Researcher: The target is lipoate--protein ligase from unclassified Candidatus Micrarchaeota: MRDGRNIYKAQKLIKVKVKYDDRIREIEINGDFFLHPEESIADLERMLVGVETNKEKIRQKVKEFLSSGVEAFGFDAETMSEAIIGAIKVD

The starting nanobody, numbered sequentially, is: QVQLVESGGGLVQAGGSLRLSCAASGFIFSDYVMAWFRRAPGKEREFVAAIYSSDGIIFYTDSVKGRFTISRDHAKNTVSLQMNSLRPEDTAVYYCAARESGPDGRGIFEYWGQGTRVTVSA

Folding the sequences together gives this model.
Amino acid sequence: MRDGRNIYKAQKLIKVKVKYDDRIREIEINGDFFLHPEESIADLERMLVGVETNKEKIRQKVKEFLSSGVEAFGFDAETMSEAIIGAIKVD
Amino acid sequence: QVQLVESGGGLVQAGGSLRLSCAASGFIFSDYVMAWFRRAPGKEREFVAAIYSSDGIIFYTDSVKGRFTISRDHAKNTVSLQMNSLRPEDTAVYYCAARESGPDGRGIFEYWGQGTRVTVSA
């Protein structure tokens, strides 16, 4: 199990901390983006647990989250997935 | 101590305009977000508009785009919401809110005003 971190500049900053192997095991997402409802970031974090450490799989999960009625400002599925994959090292 | 006081609410006919103001005092942080939220009768609070102090970036919920304009007067520490082309569904109590902005945030607004009532009649 590995630890990773990244700070990514979408329209707003995204800060990622992740524990992973072939899948995301734990993830924390912070930044100066905005969500409404604000607590929804915990839902995204929860939904990402168990997702393969693959850009497209991560992007599809973020897209699913954004389709649930959450309003998100300062990032989209592409930029959030870039922020997350950037915290993951390939050996 | 941070205090937020809204003003400018009232009764207006559909198609009309109102300008809300939020006077902020007691800020001790340099980077912040100020926002407007609203709560319609029998509904949950919803986001309306936000403005960031550091870069001036503005966000609006879709239903108000093109009709509402948020603006900030840094010198007076006020945030305004110009509401044009008002509709009955804009009827709500409007709240000013604020939070510190930064890379470790999770988007929770810590400071809230008491609200100002806006009623749009058909």

Where do they meet?

Modeller: CDR3 runs along target Ile29 to Phe34, CDR2 meets target Lys12, and the framework covers target Phe34, His36 and Phe73. All structures, gains and losses here are computed, not measured.

Researcher: What about aspartate 55 to glutamate in CDR2, with arginine 106 to tyrosine in CDR3?

Modeller: Predicted binding is greatly reduced. Originally, these residues form salt bridges with target Lys12 and Glu45, respectively. The mutant cannot be placed reliably, so its contacts are unknown.

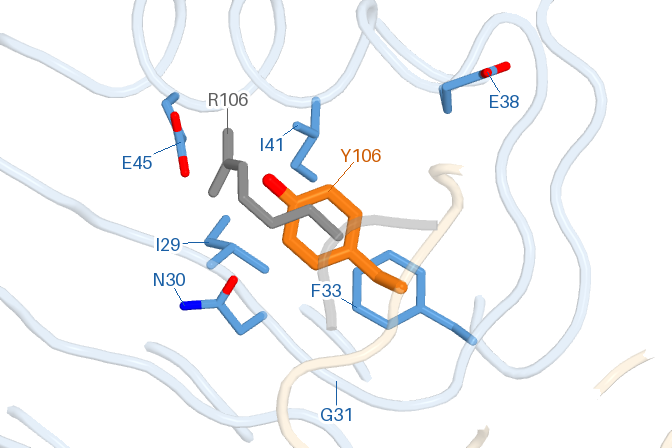
Arginine 106 (gray) to tyrosine (orange), with target residues including Ile29 and Glu45 (blue). Here and below, any dashes link polar atoms that lie close in one sampled model; some don't hold up in repeat predictions, and the text doesn't count them.

Researcher: Isoleucine 57 to serine in CDR2, with arginine 99 to phenylalanine in CDR3?

Modeller: This is predicted to destabilize the complex severely. Beforehand, Ile57 rests against target Lys12 and Arg99 hydrogen-bonds to target Phe33's backbone; afterwards, no dependable arrangement emerges.

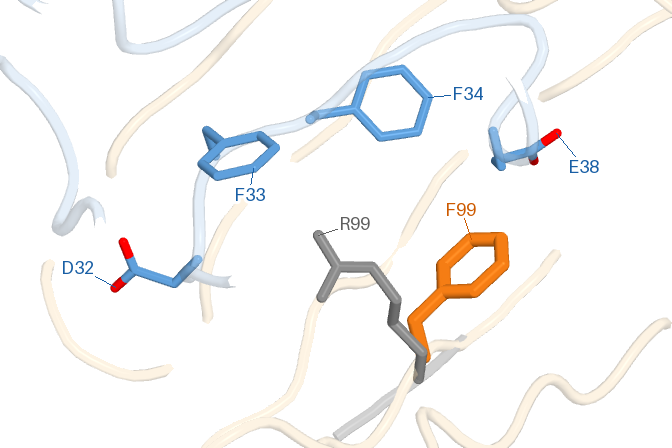
Arginine 99 to phenylalanine, overlaid on the earlier pose, near target Phe33.

Researcher: Phenylalanine 59 to isoleucine in CDR2, with glycine 102 to serine in CDR3?

Modeller: The pair is predicted to weaken binding. Position 59 keeps target Phe73 but trades Gln11 and Lys12 for Phe34, suggesting the ring spans this patch better. Position 102 still only grazes the target.

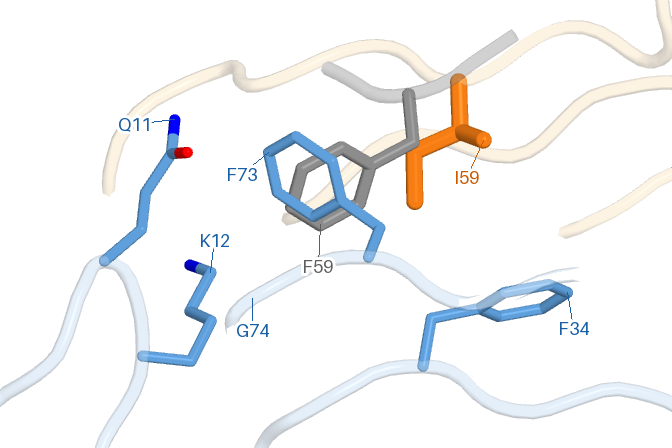
Phenylalanine 59 to isoleucine, near target Gln11, Lys12 and Phe73.

Researcher: Arginine 106 to glutamine, with glycine 107 to tyrosine?

Modeller: That is expected to reduce affinity. Tyr107 gains packing against target Asn30, Glu38 and Ile41, but the Glu45 salt bridge disappears, as do CDR3's hydrogen bonds to target Ile29, Asn30 and Gly31.

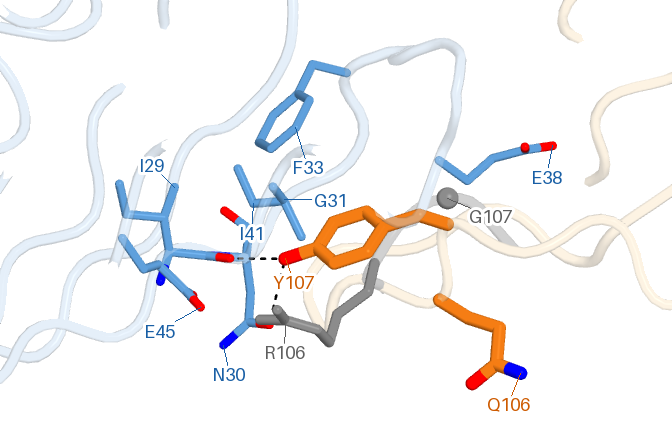
Glycine 107 to tyrosine and arginine 106 to glutamine, near target Glu38 and Glu45.

Researcher: Arginine 106 to methionine, with isoleucine 108 to arginine?

Modeller: Predicted binding is reduced. Met106 touches target Asn30 and Arg108 meets target Glu38, apparently too little to replace the bonds to target Glu45 and Ile29.

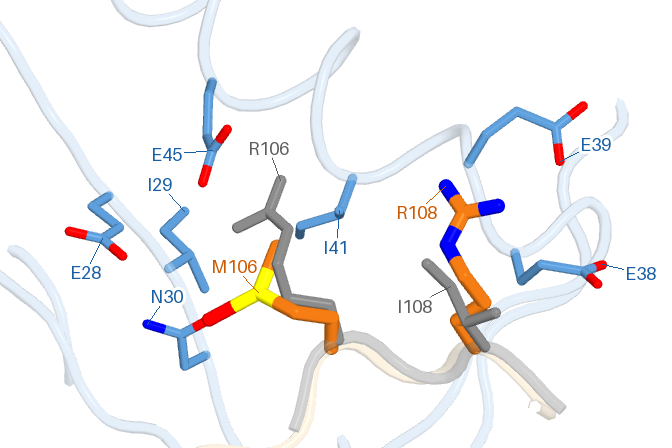
Arginine 106 to methionine and isoleucine 108 to arginine, near target Asn30 and Glu38.

Researcher: Phenylalanine 59 to asparagine, with aspartate 104 to glycine?

Modeller: This mutant is predicted to be very damaging. Asn59 retains only target Phe73, while Gly104 lacks the carboxylate that pairs with target Lys15.

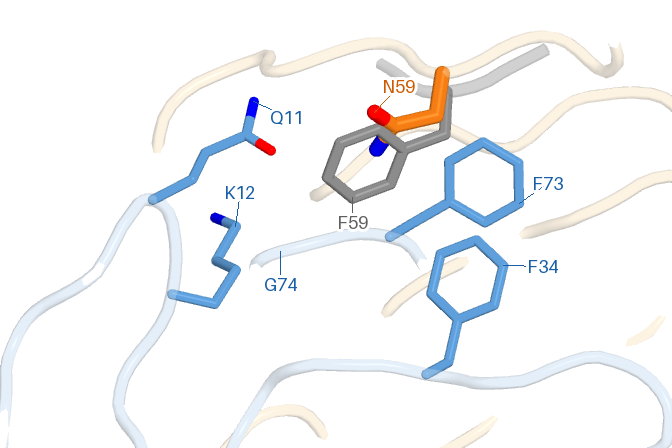
Phenylalanine 59 to asparagine, near target Lys12 and Phe73.

Researcher: Aspartate 104 to glutamine, with arginine 106 to glycine?

Modeller: Together they are expected to reduce affinity sharply. Neither new residue holds a lasting contact, and losing the salt bridges to target Lys15 and Glu45 probably unmoors CDR3.

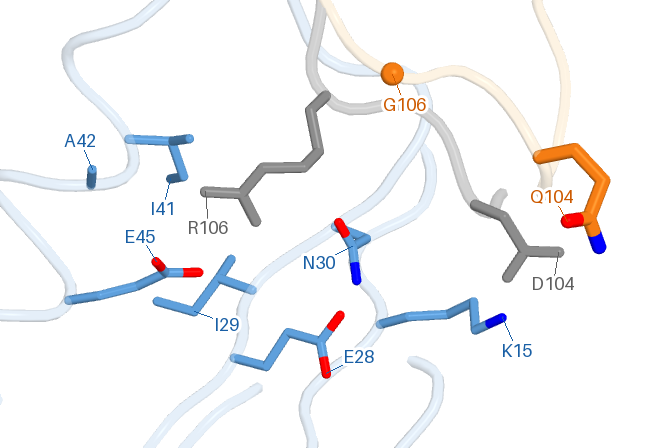
Arginine 106 to glycine and aspartate 104 to glutamine, near target Lys15 and Glu45.

Researcher: Isoleucine 57 to serine, with arginine 99 to lysine?

Modeller: Predicted binding is improved, making this the current lead. Ser57 hydrogen-bonds to target Lys12 instead of packing there. Lys99 loses the bond to target Phe33, but binder Ala50, Tyr52 and Phe59 close around target Phe34 as binder Phe37 leaves it. Since Ser57 also accompanies phenylalanine 99 earlier, lysine appears to suit that position much better than the ring.

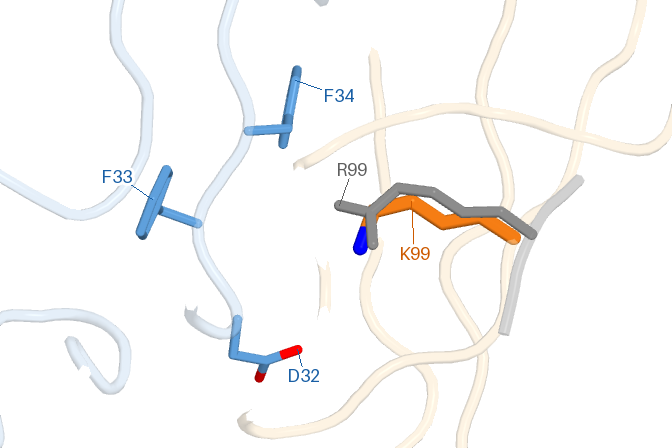
Arginine 99 to lysine, near target Asp32, Phe33 and Phe34.

Researcher: Tyrosine 52 to alanine, with serine 57 to tryptophan, both in CDR2?

Modeller: These are predicted to weaken binding greatly, leaving no trustworthy placement. Alanine removes a ring lying against target Lys12, Asp32 and Phe34, and tryptophan may crowd the spot where serine bonds to Lys12.

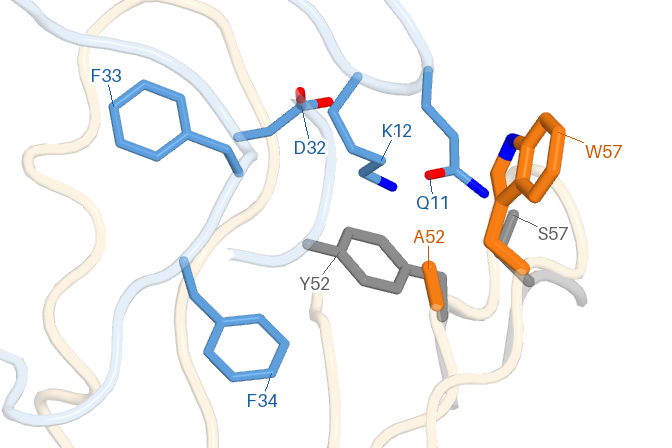
Tyrosine 52 to alanine and serine 57 to tryptophan, near target Lys12 and Asp32.

Researcher: Tyrosine 52 to aspartate, with phenylalanine 109 to leucine in CDR3?

Modeller: The combination is predicted to destabilize the complex markedly. Both original rings contact target Phe34. The new geometry is uncertain, though aspartate could repel target Asp32.

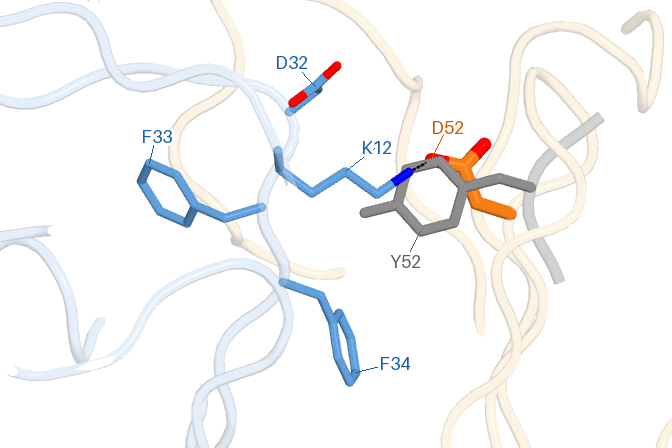
Tyrosine 52 to aspartate, near target Asp32 and Phe34.

Researcher: Glycine 102 to aspartate, with phenylalanine 109 to tyrosine?

Modeller: Predicted binding is much reduced. The current lead's backbone hydrogen bond from Gly102 to target Asp32 disappears, perhaps through charge repulsion. Tyr109 keeps target Phe34, but binder Ala50, Tyr52 and Phe59 lose it.

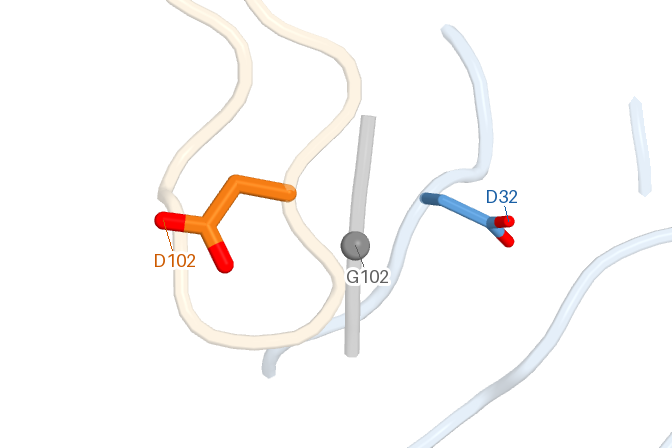
Glycine 102 to aspartate, beside target Asp32.

Researcher: Serine 101 to leucine, with glycine 105 to threonine?

Modeller: This CDR3 mutant is predicted to stabilize the complex and becomes the current lead. Leu101 replaces a hydrogen bond to target Asp32 with packing. Thr105 keeps the backbone pairing with target Gly31 and adds a hydroxyl bond there. Binder Lys99 also bonds to Gly31, while Pro103 lets go. Either substitution could be responsible.

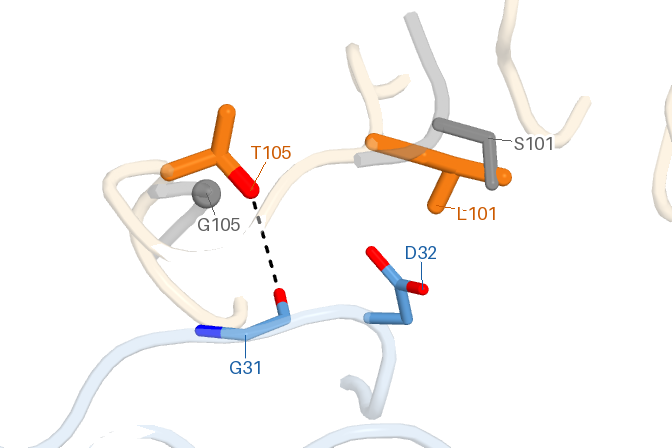
Glycine 105 to threonine and serine 101 to leucine, near target Gly31 and Asp32.

Researcher: Lysine 99 to aspartate, with arginine 106 to phenylalanine?

Modeller: That is predicted to be highly damaging, with no reliable bound structure. Removing positive charges beside target Asp32 and Glu45, while adding a negative one, probably mismatches this acidic surface.

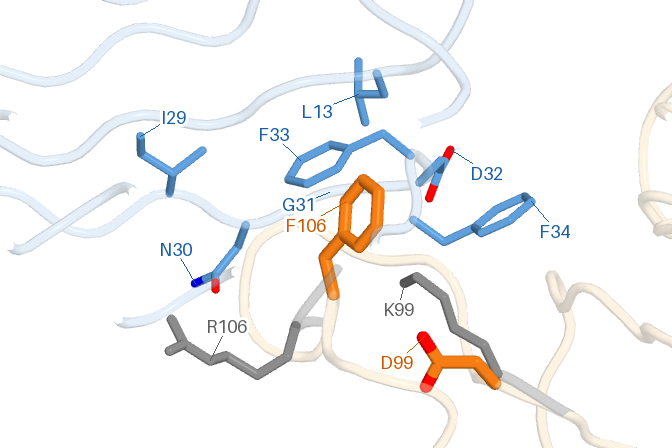
Arginine 106 to phenylalanine and lysine 99 to aspartate, overlaid on the earlier pose, near target Ile29 and Asp32.

Researcher: Lysine 99 to alanine, with leucine 101 to isoleucine?

Modeller: A large reduction in affinity is expected. Ile101 still touches target Asp32, but Ala99 seems too short to reproduce lysine's contacts with target Gly31, Asp32 and Phe34.

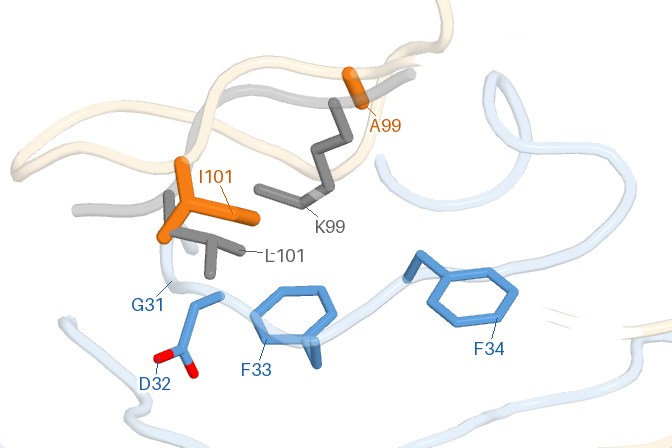
Lysine 99 to alanine and leucine 101 to isoleucine, near target Gly31 and Asp32.

Researcher: Isoleucine 108 to tyrosine, with glutamate 110 to arginine?

Modeller: These CDR3 substitutions are predicted to strengthen binding, and both join the current lead. Tyr108, like isoleucine, lies against target Glu38 and Ile41; neither residue at 110 makes persistent contact. Binder Arg106 regains its bond to target Ile29, while framework Arg45 loses a salt bridge to target Glu38. The contacts do not clearly explain the gain.

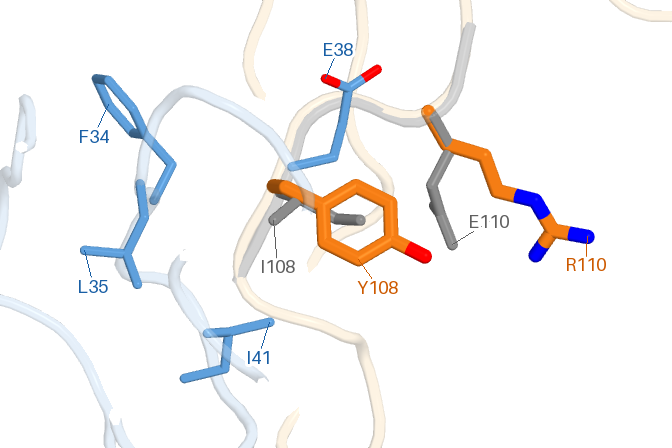
Isoleucine 108 to tyrosine and glutamate 110 to arginine, with target Glu38 and Ile41.

Researcher: Tyrosine 52 to phenylalanine, with glycine 102 to leucine?

Modeller: Predicted binding is sharply reduced. Phe52 still meets target Lys12 and Phe34, but lacks the hydroxyl that bonds to target Asp32's backbone. Position 102 also loses its bond to Asp32.

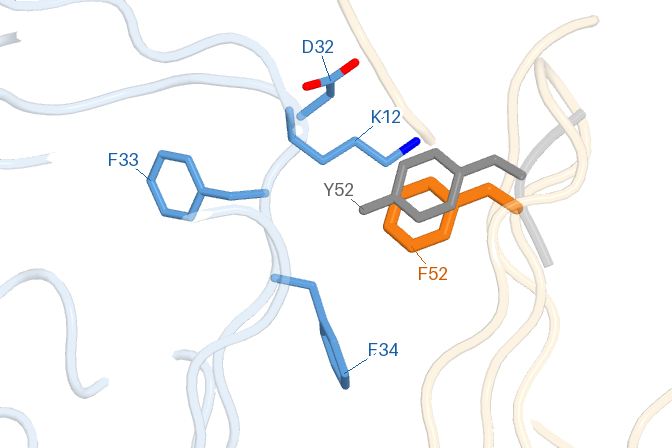
Tyrosine 52 to phenylalanine, near target Lys12, Asp32 and Phe34.

Researcher: Threonine 105 to asparagine, with tyrosine 108 to isoleucine?

Modeller: This is predicted to weaken binding substantially. Asn105 keeps only the backbone pairing with target Gly31, while Ile108 leaves target Ile41 and merely brushes Glu38. Both losses may contribute.

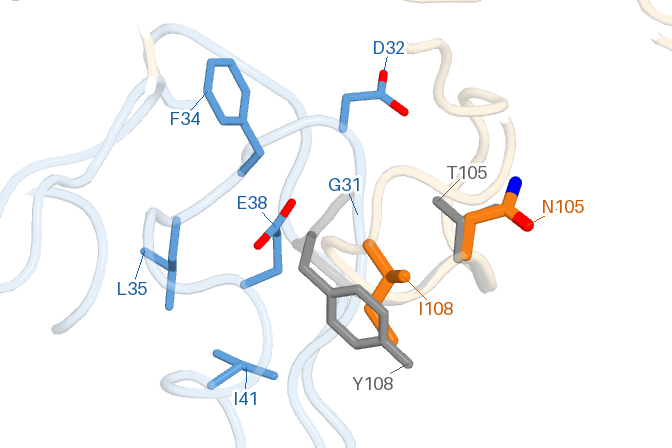
Threonine 105 to asparagine and tyrosine 108 to isoleucine, near target Gly31 and Glu38.

Researcher: Tyrosine 52 to phenylalanine, with arginine 106 to proline?

Modeller: The mutant is expected to reduce affinity. Phe52 again misses target Asp32, and proline gives up arginine's hydrogen bonds to target Ile29 and Asn30, its packing against Ile41 and its salt bridge with Glu45.

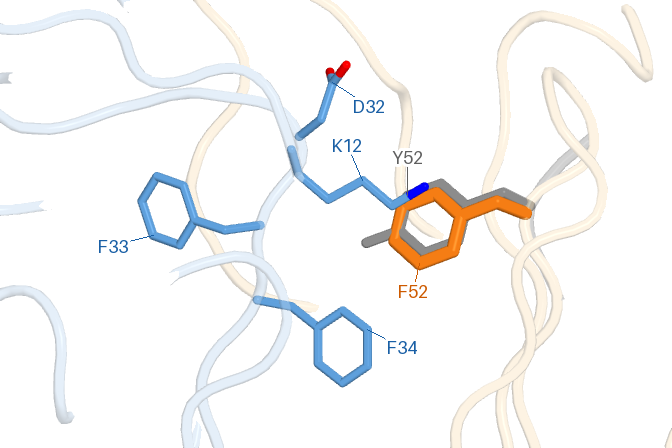
Tyrosine 52 to phenylalanine, beside target Asp32 and Phe34.

Researcher: Which design is best overall?

Modeller: The one carrying Ser57, Lys99, Leu101, Thr105, Tyr108 and Arg110, whose predicted binding is greatly improved over the start: QVQLVESGGGLVQAGGSLRLSCAASGFIFSDYVMAWFRRAPGKEREFVAAIYSSDGSIFYTDSVKGRFTISRDHAKNTVSLQMNSLRPEDTAVYYCAAKELGPDTRGYFRYWGQGTRVTVSA

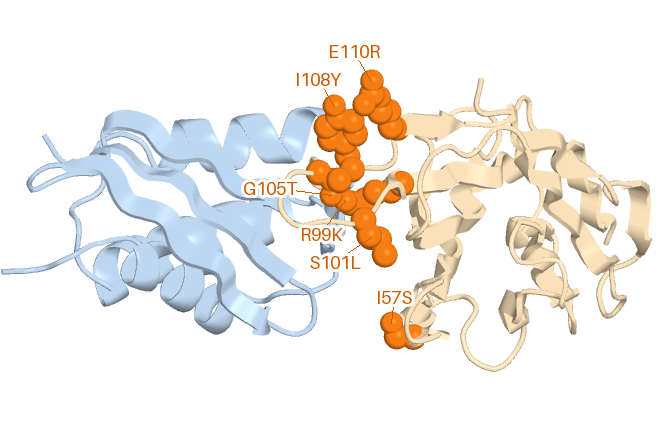
The final complex, with the target pale blue, the binder pale orange and substituted side chains as orange spheres.

Researcher: What does this target want from a binder?

Modeller: The predictions favor aromatic binder residues at 47, 52, 59 and 109 around target Phe34, with Tyr52's hydroxyl reaching target Asp32. They favor complementary charges: binder Asp55, Asp104 and Arg106 opposite target Lys12, Lys15 and Glu45, respectively. In CDR3, they prefer Lys99 and Thr105 bonding to target Gly31, glycine at 102, and Tyr108 against target Glu38 and Ile41.

They disfavor replacing Arg106, removing the rings at 52 or 59, and putting acidic side chains near target Asp32. Because the substitutions come in pairs, these individual preferences remain inferences.